Refining a nanobody against a bacterial CBM11 domain-containing protein

A protein surface that mixes small polar side chains, exposed backbone and aromatic rings poses a chemical problem. A binder must cover the nonpolar parts while replacing the hydrogen bonds that the polar parts make with water. The strands and loops at this site on a bacterial CBM11 domain-containing protein form such a surface, and the binder is a nanobody of 121 residues. All structures and outcomes here come from computational prediction, and real binding may differ.

The target sequence, which may be one domain of the protein: MKRERSFRSVAQIWFVLLPLLLQIACERPVPLEPLVLNDFESPADLERIAWRCRTTFSLTQEFSSHGHSGLWMTLYPDPYPGLSLFLTPEEKQWRGYRYLALEVFNPGNKPFSLVYRIDDRKNPDYSDRVNGSFSLEPGLNRWRLDLSHMQTSGSKRELDLDRIDKLLFFLVAPSQPVELAVDNIRLEPVILPR

The starting nanobody: QVQLQESGGGLVQAGGSLRLSCTYSGQTFDILVMGWFRQAPGKERETVATIDFGTGSTQYADAVKGRFTISRDNAKDTVYLEMNSLKPEDTAVYYCASFGLGSSSPDGMNWGQGTQVTVSS

Predicted complex (target, then binder):
């Protein structure tokens, strides 16, 4: 009667348990501080944005919500005049943040909407990206976009916060030049209750 | 998809009036902006007027300001362009367009077929 217990069974149990423990230990911590994407404090910050269509940028000290300067924009008549942010690999990781936030100053006397676009894939069709807008009343607007449960506009797929690719703000086919200022584009963490 | 049907074009004397209509249907839930555009022979297409579906705010090209009015009737799913004091230089094909869900274009625009407006002197 051979009663040989295989050491394979014991070793397999340990190897299975060890990978599971490592997966648990590799979870990312929840962010506790905002991540500034661009606060427009220096000329180098202008190198971290691109315009869409006919749009001009300059730094301004008159309309800063944070620090000493903000971005003055003139959006000319074209299909999609606006702003695209260059994001570092770290800045493409939005998991754990609750809000995308910015301040926008509307120097005009009429409200208008600023369209936002968020991609988590390369060159997605309109239906497979996040598209939306927010109203800008005359004066200073403090805008926050809740990132929890965000869905793409047509396919209704949940936005993948682990691989954000592009962040854009623009107008659709304005018939006149539009001016505005933006400042302090950032991600804000979940604020846990006490 | 969003479907757009334009109507109301035609021939009119200088100083006259026309009202263009654009009825929208289909997947219209996520329309953000609608507008009227025009293209005269040998010229590039230009924005005439837009209406923001979120705020109701309107914009107009300088050439039509004070003469044209864009409006929306939610009960009829229709956007209008009221054109008054028409001039020969307003002669063009007028297009209705929407920005948002249902576009056949990857950039989010959907276009109607166009309606001819001709203003005789």
């Amino acid at each position: 009667m051979k009663r040989e217990r295989s050491f394979r069974s014991v070793a397999q149990i340990w190897f299975v348990l060890l990978p599971l423990l490592l997966q648990i230990a590799c979870e990312r911590p929840v962010p506790l501080e905002p991540l500034v994407l661009n606060d427009f404090e220096s000329p180098a910050d202008l190198e971290r944005i691109a315009w869409r269509c006919r749009t001009t940028f300059s730094l301004t000290q008159e309309f800063s919500s944070h620090g000493h300067s903000g971005l003055w924009m003139t959006l000319y008549p074209d299909p999609y005049p606006g702003l695209s942010l260059f994001l570092t690999p770290e800045e493409k990781q939005w998991r754990g943040y609750r809000y995308l936030a910015l301040e926008v100053f509307n120097p005009g006397n009429k409200p208008f909407s600023l369209v936002y676009r968020i991609d988590d894939r390369k060159n997605p069709d309109y239906s497979d990206r996040v598209n939306g807008s927010f109203s800008l009343e005359p004066g200073l607007n403090r805008w926050r976009l809740d990132l929890s449960h965000m869905q793409t506009s047509g396919s209704k797929r949940e936005l993948d916060l682990d691989r954000i690719d592009k962040l854009l703000f623009f107008l659709v086919a304005p018939s006149q030049p539009v001016e505005l200022a933006v400042d302090n584009i950032r991600l804000e963490p979940v604020i846990l209750p006490r | 998809q969003v479907q757009l049907q334009e109507s109301g074009g035609g021939l009119v004397q200088a100083g006259g009036s026309l009202r263009l209509s654009c009825t929208y249907s289909g997947q219209t839930f996520d329309i953000l902006v609608m507008g009227w555009f025009r293209q005269a022979p040998g010229k590039e297409r230009e924005t005439v007027a837009t209406i923001d579906f979120g705020t109701g705010s309107t914009q107009y090209a300088d050439a039509v300001k004070g003469r044209f009015t864009i409006s929306r009737d939610n009960a009829k799913d229709t956007v209008y362009l009221e054109m008054n004091s028409l001039k020969p230089e307003d002669t063009a094909v007028y297009y209705c367009a929407s920005f948002g869900l249902g576009s056949s274009s990857p950039d989010g625009m959907n276009w109607g077929q166009g309606t001819q407006v001709t203003v005789s002197s």

Residues are numbered sequentially along each chain, without an antibody numbering scheme. Each variant makes one change to the current lead, which is initially the starting nanobody.

The first variant has leucine in place of Phe99, in CDR3. Against the target, it is predicted to perform far worse than the current lead. The phenylalanine ring rests among the target's Tyr80, Val115, Tyr126, Phe170 and Val172, whereas leucine yields no reliable model of the complex. Leucine is also hydrophobic, but it is smaller and branched, so this aromatic-rich patch probably calls for a broad, flat side chain.

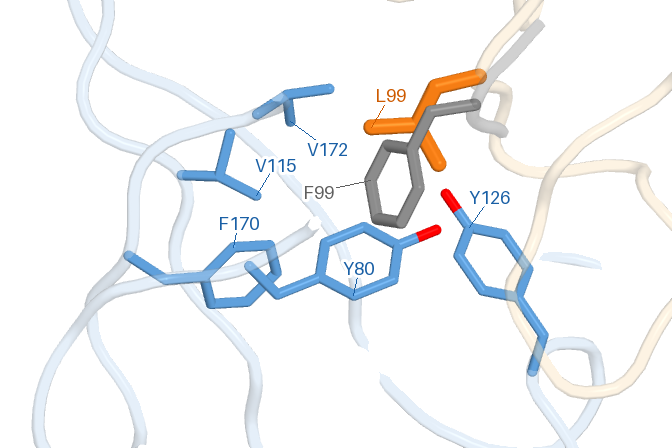
Leucine in place of Phe99 near Tyr80, Tyr126 and Phe170, with the old side chain gray, the new one orange and target residues blue, as in all close-ups. These views use one predicted model apiece and draw its polar contacts as dashes; the text follows the consensus of the predictions, so the two can differ.

When lysine is introduced in place of Ser57, in CDR2, the predicted complex is much weaker. The serine makes a hydrogen bond to the backbone of the target's Pro111, and with lysine the binder's position becomes uncertain. A short hydroxyl can bond to backbone at close range, where a long, charged chain is likely to be hard to accommodate.

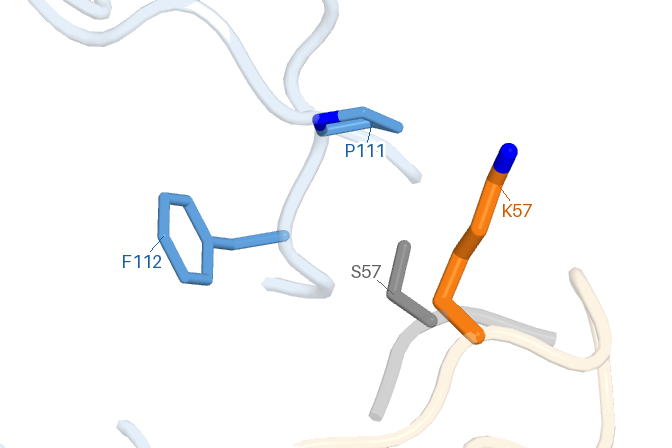
Lysine in place of Ser57, beside the target's Pro111 and Phe112.

Tyrosine in place of Leu32, in CDR1, makes the nanobody bind much worse in the prediction. Leucine lies against the target's Gly132, and the tyrosine variant has no dependable placement. Because glycine lacks a side chain, its neighbor can come right up to the strand, and a large, rigid ring may not fit so close.

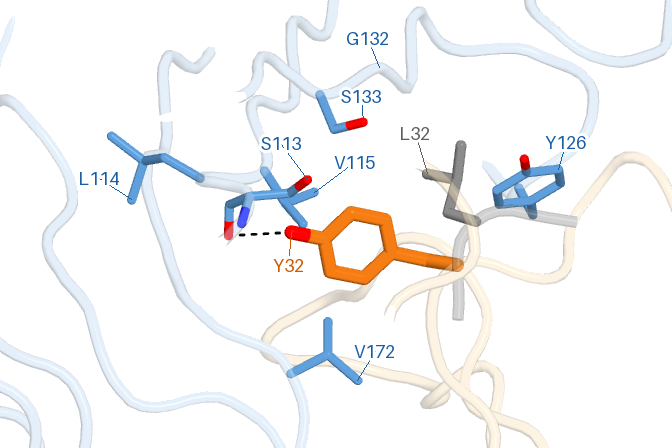
Tyrosine in place of Leu32, with target residues including Ser113, Gly132 and Ser133.

Swap in asparagine for the same Leu32 and the nanobody is again expected to be a far weaker binder. No convincing complex emerges to preserve the contact with the target's Gly132. Asparagine is close to leucine in size but polar, so bulk alone cannot explain both results. Together they suggest a need for a moderately sized, nonpolar side chain.

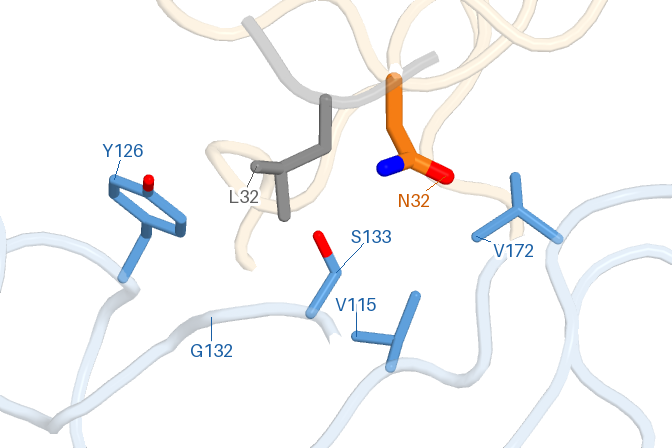
Asparagine in place of Leu32, with target residues including Val115, Gly132 and Ser133.

The binder bearing threonine in place of Asp52, in CDR2, is predicted to engage the target far less tightly than the current lead. Aspartate hydrogen-bonds to both the backbone and the side chain of the target's Ser113, while the threonine variant cannot be placed with confidence. A carboxylate offers a fork of acceptor oxygens, which threonine's lone hydroxyl presumably cannot imitate.

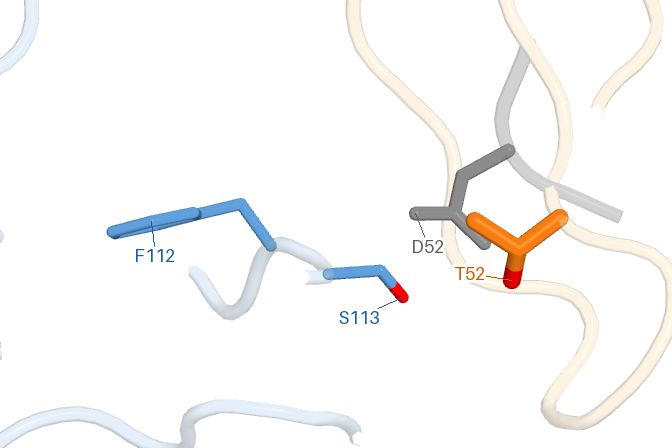
Threonine in place of Asp52, beside the target's Phe112 and Ser113.

I'd call serine in place of Thr55, also in CDR2, a predicted loss for binding, though a less severe one. Threonine sits against the target's Ser135, and serine only grazes it. The change keeps the hydroxyl and removes a methyl group, so that small piece of nonpolar surface probably contributes to the fit.

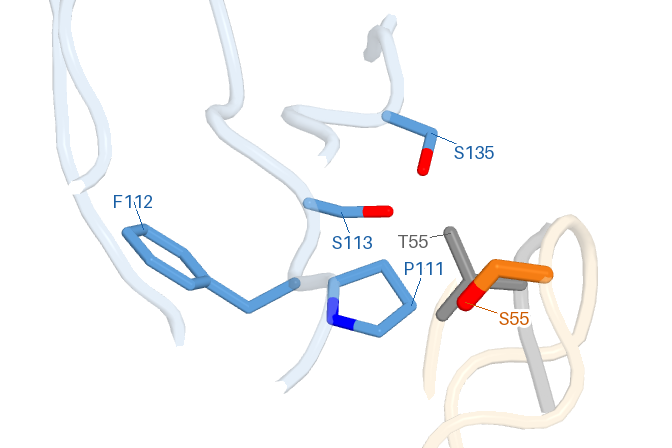
Serine in place of Thr55, with the target's Pro111, Phe112, Ser113 and Ser135.

Against the target, the form with histidine in place of Phe99 performs far worse than the current lead in the model. Phenylalanine's contacts with the target's aromatic and valine side chains give way to an uncertain arrangement. Histidine is flat and aromatic, but smaller and much more polar. Taken with the leucine result, this suggests that the patch favors a ring with ample nonpolar surface.

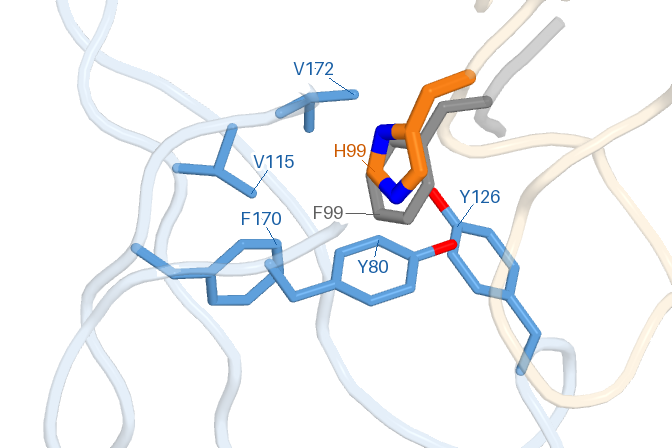
Histidine in place of Phe99, among the target's Tyr80, Val115, Tyr126, Phe170 and Val172.

When proline is introduced in place of Ser104, in CDR3, the computed complex is much weaker. The serine has no lasting contact with the target, so lost contacts cannot explain why the variant lacks a trustworthy bound structure. Proline restricts the backbone and removes its amide hydrogen, which might distort the loop.

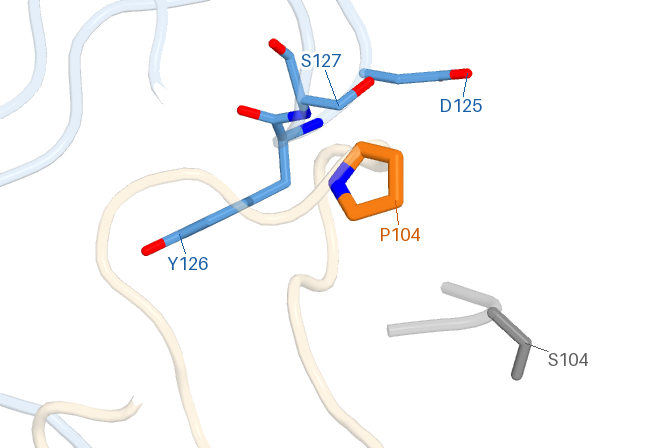
Proline in place of Ser104, laid onto the earlier design's pose near the target's Asp125, Tyr126 and Ser127.

Arginine in place of Gly108, in CDR3, brings a large drop in predicted binding. Glycine just brushes the target's Tyr126, and with arginine the model settles on no clear complex. Arginine can stack on aromatic rings, but there may be no room here, or the loop may need backbone angles that only glycine adopts easily.

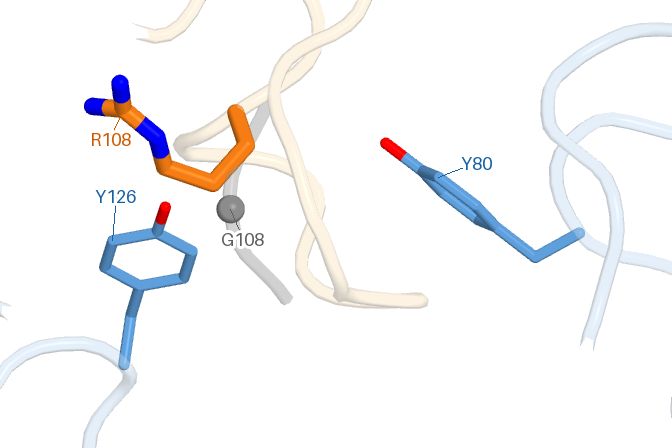
Arginine in place of Gly108, near the target's Tyr80 and Tyr126.

Swap in valine for Pro106, in the same loop, and the nanobody ends up a much weaker binder by prediction. The proline's backbone hydrogen-bonds to the target's Arg129, while the valine variant's placement is unresolved. Valine has the same backbone carbonyl, so the likelier cause is the loss of the ring that helps shape CDR3.

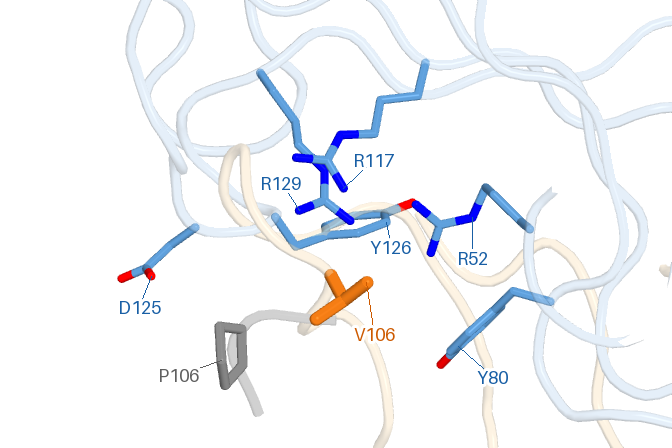
Valine in place of Pro106, laid onto the earlier design's pose, with target residues including Tyr80, Tyr126 and Arg129.

The binder bearing aspartate in place of Phe29, in CDR1, is predicted to engage the target far more tightly than the current lead. Neither residue keeps up a contact with the target, and the differences appear elsewhere. The binder's Leu32 moves from the target's Gly132 onto Ser113 and Ser133, and its Leu101 gains a backbone hydrogen bond to the target's Asn131. Meanwhile, Phe99 loses contact with the target's Val115, and Pro106 gives up its bond to the target's Arg129.

Exchanging a bulky hydrophobic ring for a small charged group may let CDR1 and neighboring CDR3 settle differently, although the contacts do not establish the cause. This variant becomes the current lead, and Asp29 is carried forward.

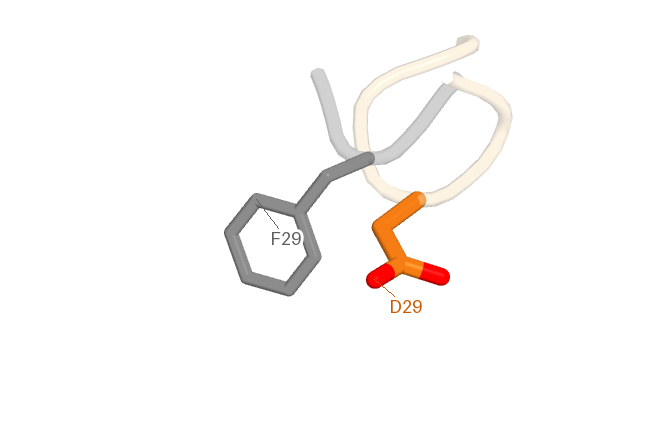
Aspartate in place of Phe29, with no target residue close enough to be drawn.

I'd call alanine in place of Leu101, in CDR3, a large setback for predicted binding. In the current lead, leucine covers the target's Asn131 and Gly132 and bonds through its backbone to Asn131. Alanine keeps none of this and makes a backbone hydrogen bond to the target's Tyr126 instead. The binder's Gly100 and Ser103 lose their contacts with that tyrosine, and Leu32 leaves the target's Ser113. A new hydrogen bond from the binder's Asp107 to the target's Tyr80 does not appear to compensate. Leucine's bulk seems to hold the loop in register against the strand.

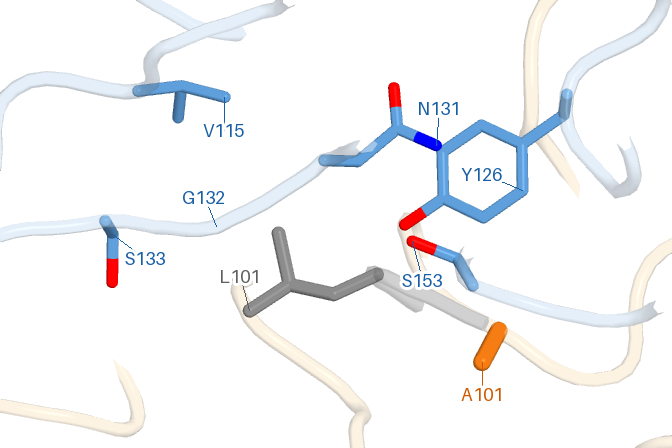
Alanine in place of Leu101, with target residues including Tyr126, Asn131 and Gly132.

Against the target, the form with tyrosine in place of Phe99 is expected to perform better than the current lead. Tyrosine keeps the ring's contacts with the target's Tyr80, Tyr126, Phe170 and Val172, and adds a hydrogen bond to Tyr126. Unlike leucine and histidine, which were tried before Asp29 was present, it preserves the six-membered ring. The gain probably comes from adding a polar group that finds a partner without sacrificing packing. The current lead now carries both Asp29 and Tyr99.

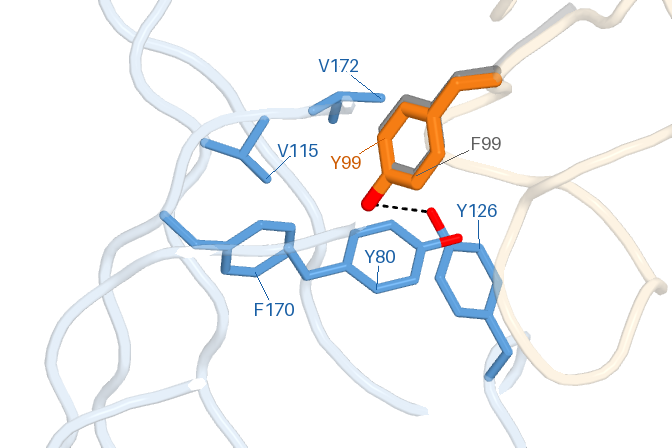
Tyrosine in place of Phe99, among the target's Tyr80, Val115, Tyr126, Phe170 and Val172.

When glutamate is introduced in place of Ser104, the modelled complex is weaker. Serine makes no persistent contact, and glutamate only skims the target's Ser127, so the contacts explain little. Since proline also fares poorly here, the loop may simply prefer a small, adaptable residue. Ser104 stays.

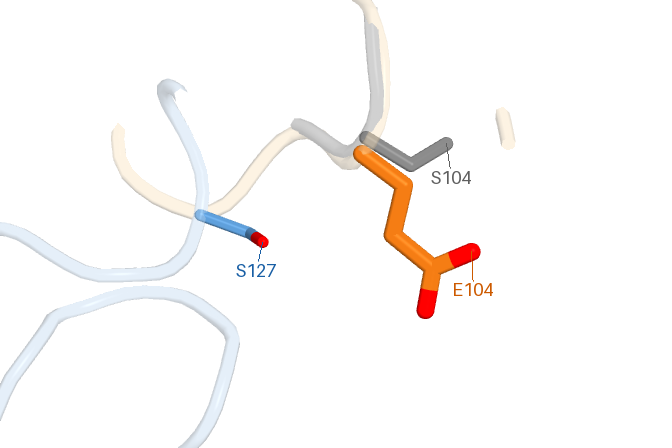
Glutamate in place of Ser104, near the target's Ser127.

Leucine in place of Val33, in CDR1, makes predicted binding much worse. Valine makes only glancing contact with the target's Val172, and leucine presses properly against it, but the whole nanobody shifts. Its Asp30 gains a salt bridge to the target's Lys156, and its Thr47 a hydrogen bond to the backbone of the target's Ala173. However, the binder's Leu32 slips from Ser113 and Ser133 back to Gly132, and its Asp52 loses the bond to the backbone of the target's Ser113. The larger side chain seems to act as a wedge, improving one contact at the expense of the wider fit.

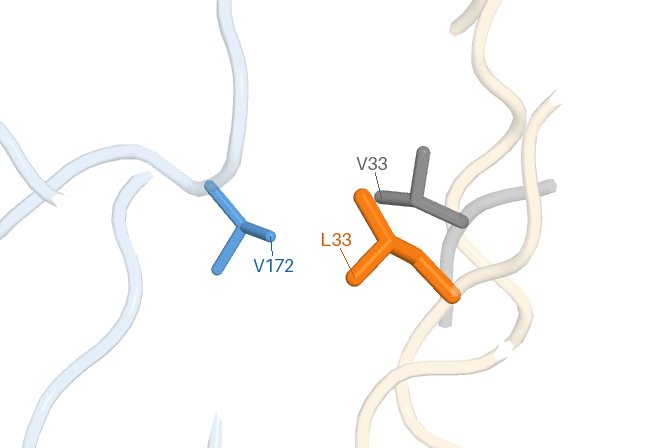
Leucine in place of Val33, beside the target's Val172.

The best design overall has aspartate in place of Phe29 and tyrosine in place of Phe99. It is predicted to bind far better than the starting nanobody, and its interface is modelled with confidence.

Its sequence: QVQLQESGGGLVQAGGSLRLSCTYSGQTDDILVMGWFRQAPGKERETVATIDFGTGSTQYADAVKGRFTISRDNAKDTVYLEMNSLKPEDTAVYYCASYGLGSSSPDGMNWGQGTQVTVSS

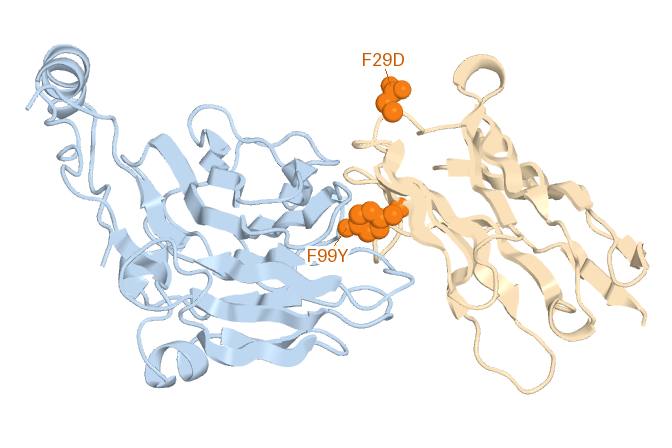
The whole final complex, with the target pale blue, the binder pale orange and the changed side chains, Asp29 and Tyr99, as orange spheres.

For this target, the predictions favor a six-membered aromatic ring at binder position 99, preferably tyrosine, facing the target's Tyr80, Tyr126, Phe170 and Val172. They favor leucine at 32 and 101 to cover the strand from Asn131 to Ser133, and aspartate at 29, which seems to act indirectly. In CDR2 they favor short polar side chains: Asp52 for the target's Ser113, Ser57 for the backbone of its Pro111, and Thr55, which now rests on its Pro111 and Phe112. The binder's Phe37, Thr47, Gln59, Tyr60 and Asp62 meet the target's loop from Ala173 to Gln176, and its Asp107 meets Tyr80, though none of these was varied.

The predictions argue against smaller side chains at binder positions 55, 99 and 101, a bulky or polar replacement at 32, extra bulk at 33, and long charged chains at 57, 104 and 108. They also favor keeping the CDR3 residues Ser104, Pro106 and Gly108, which may shape the loop despite having little direct contact with the target.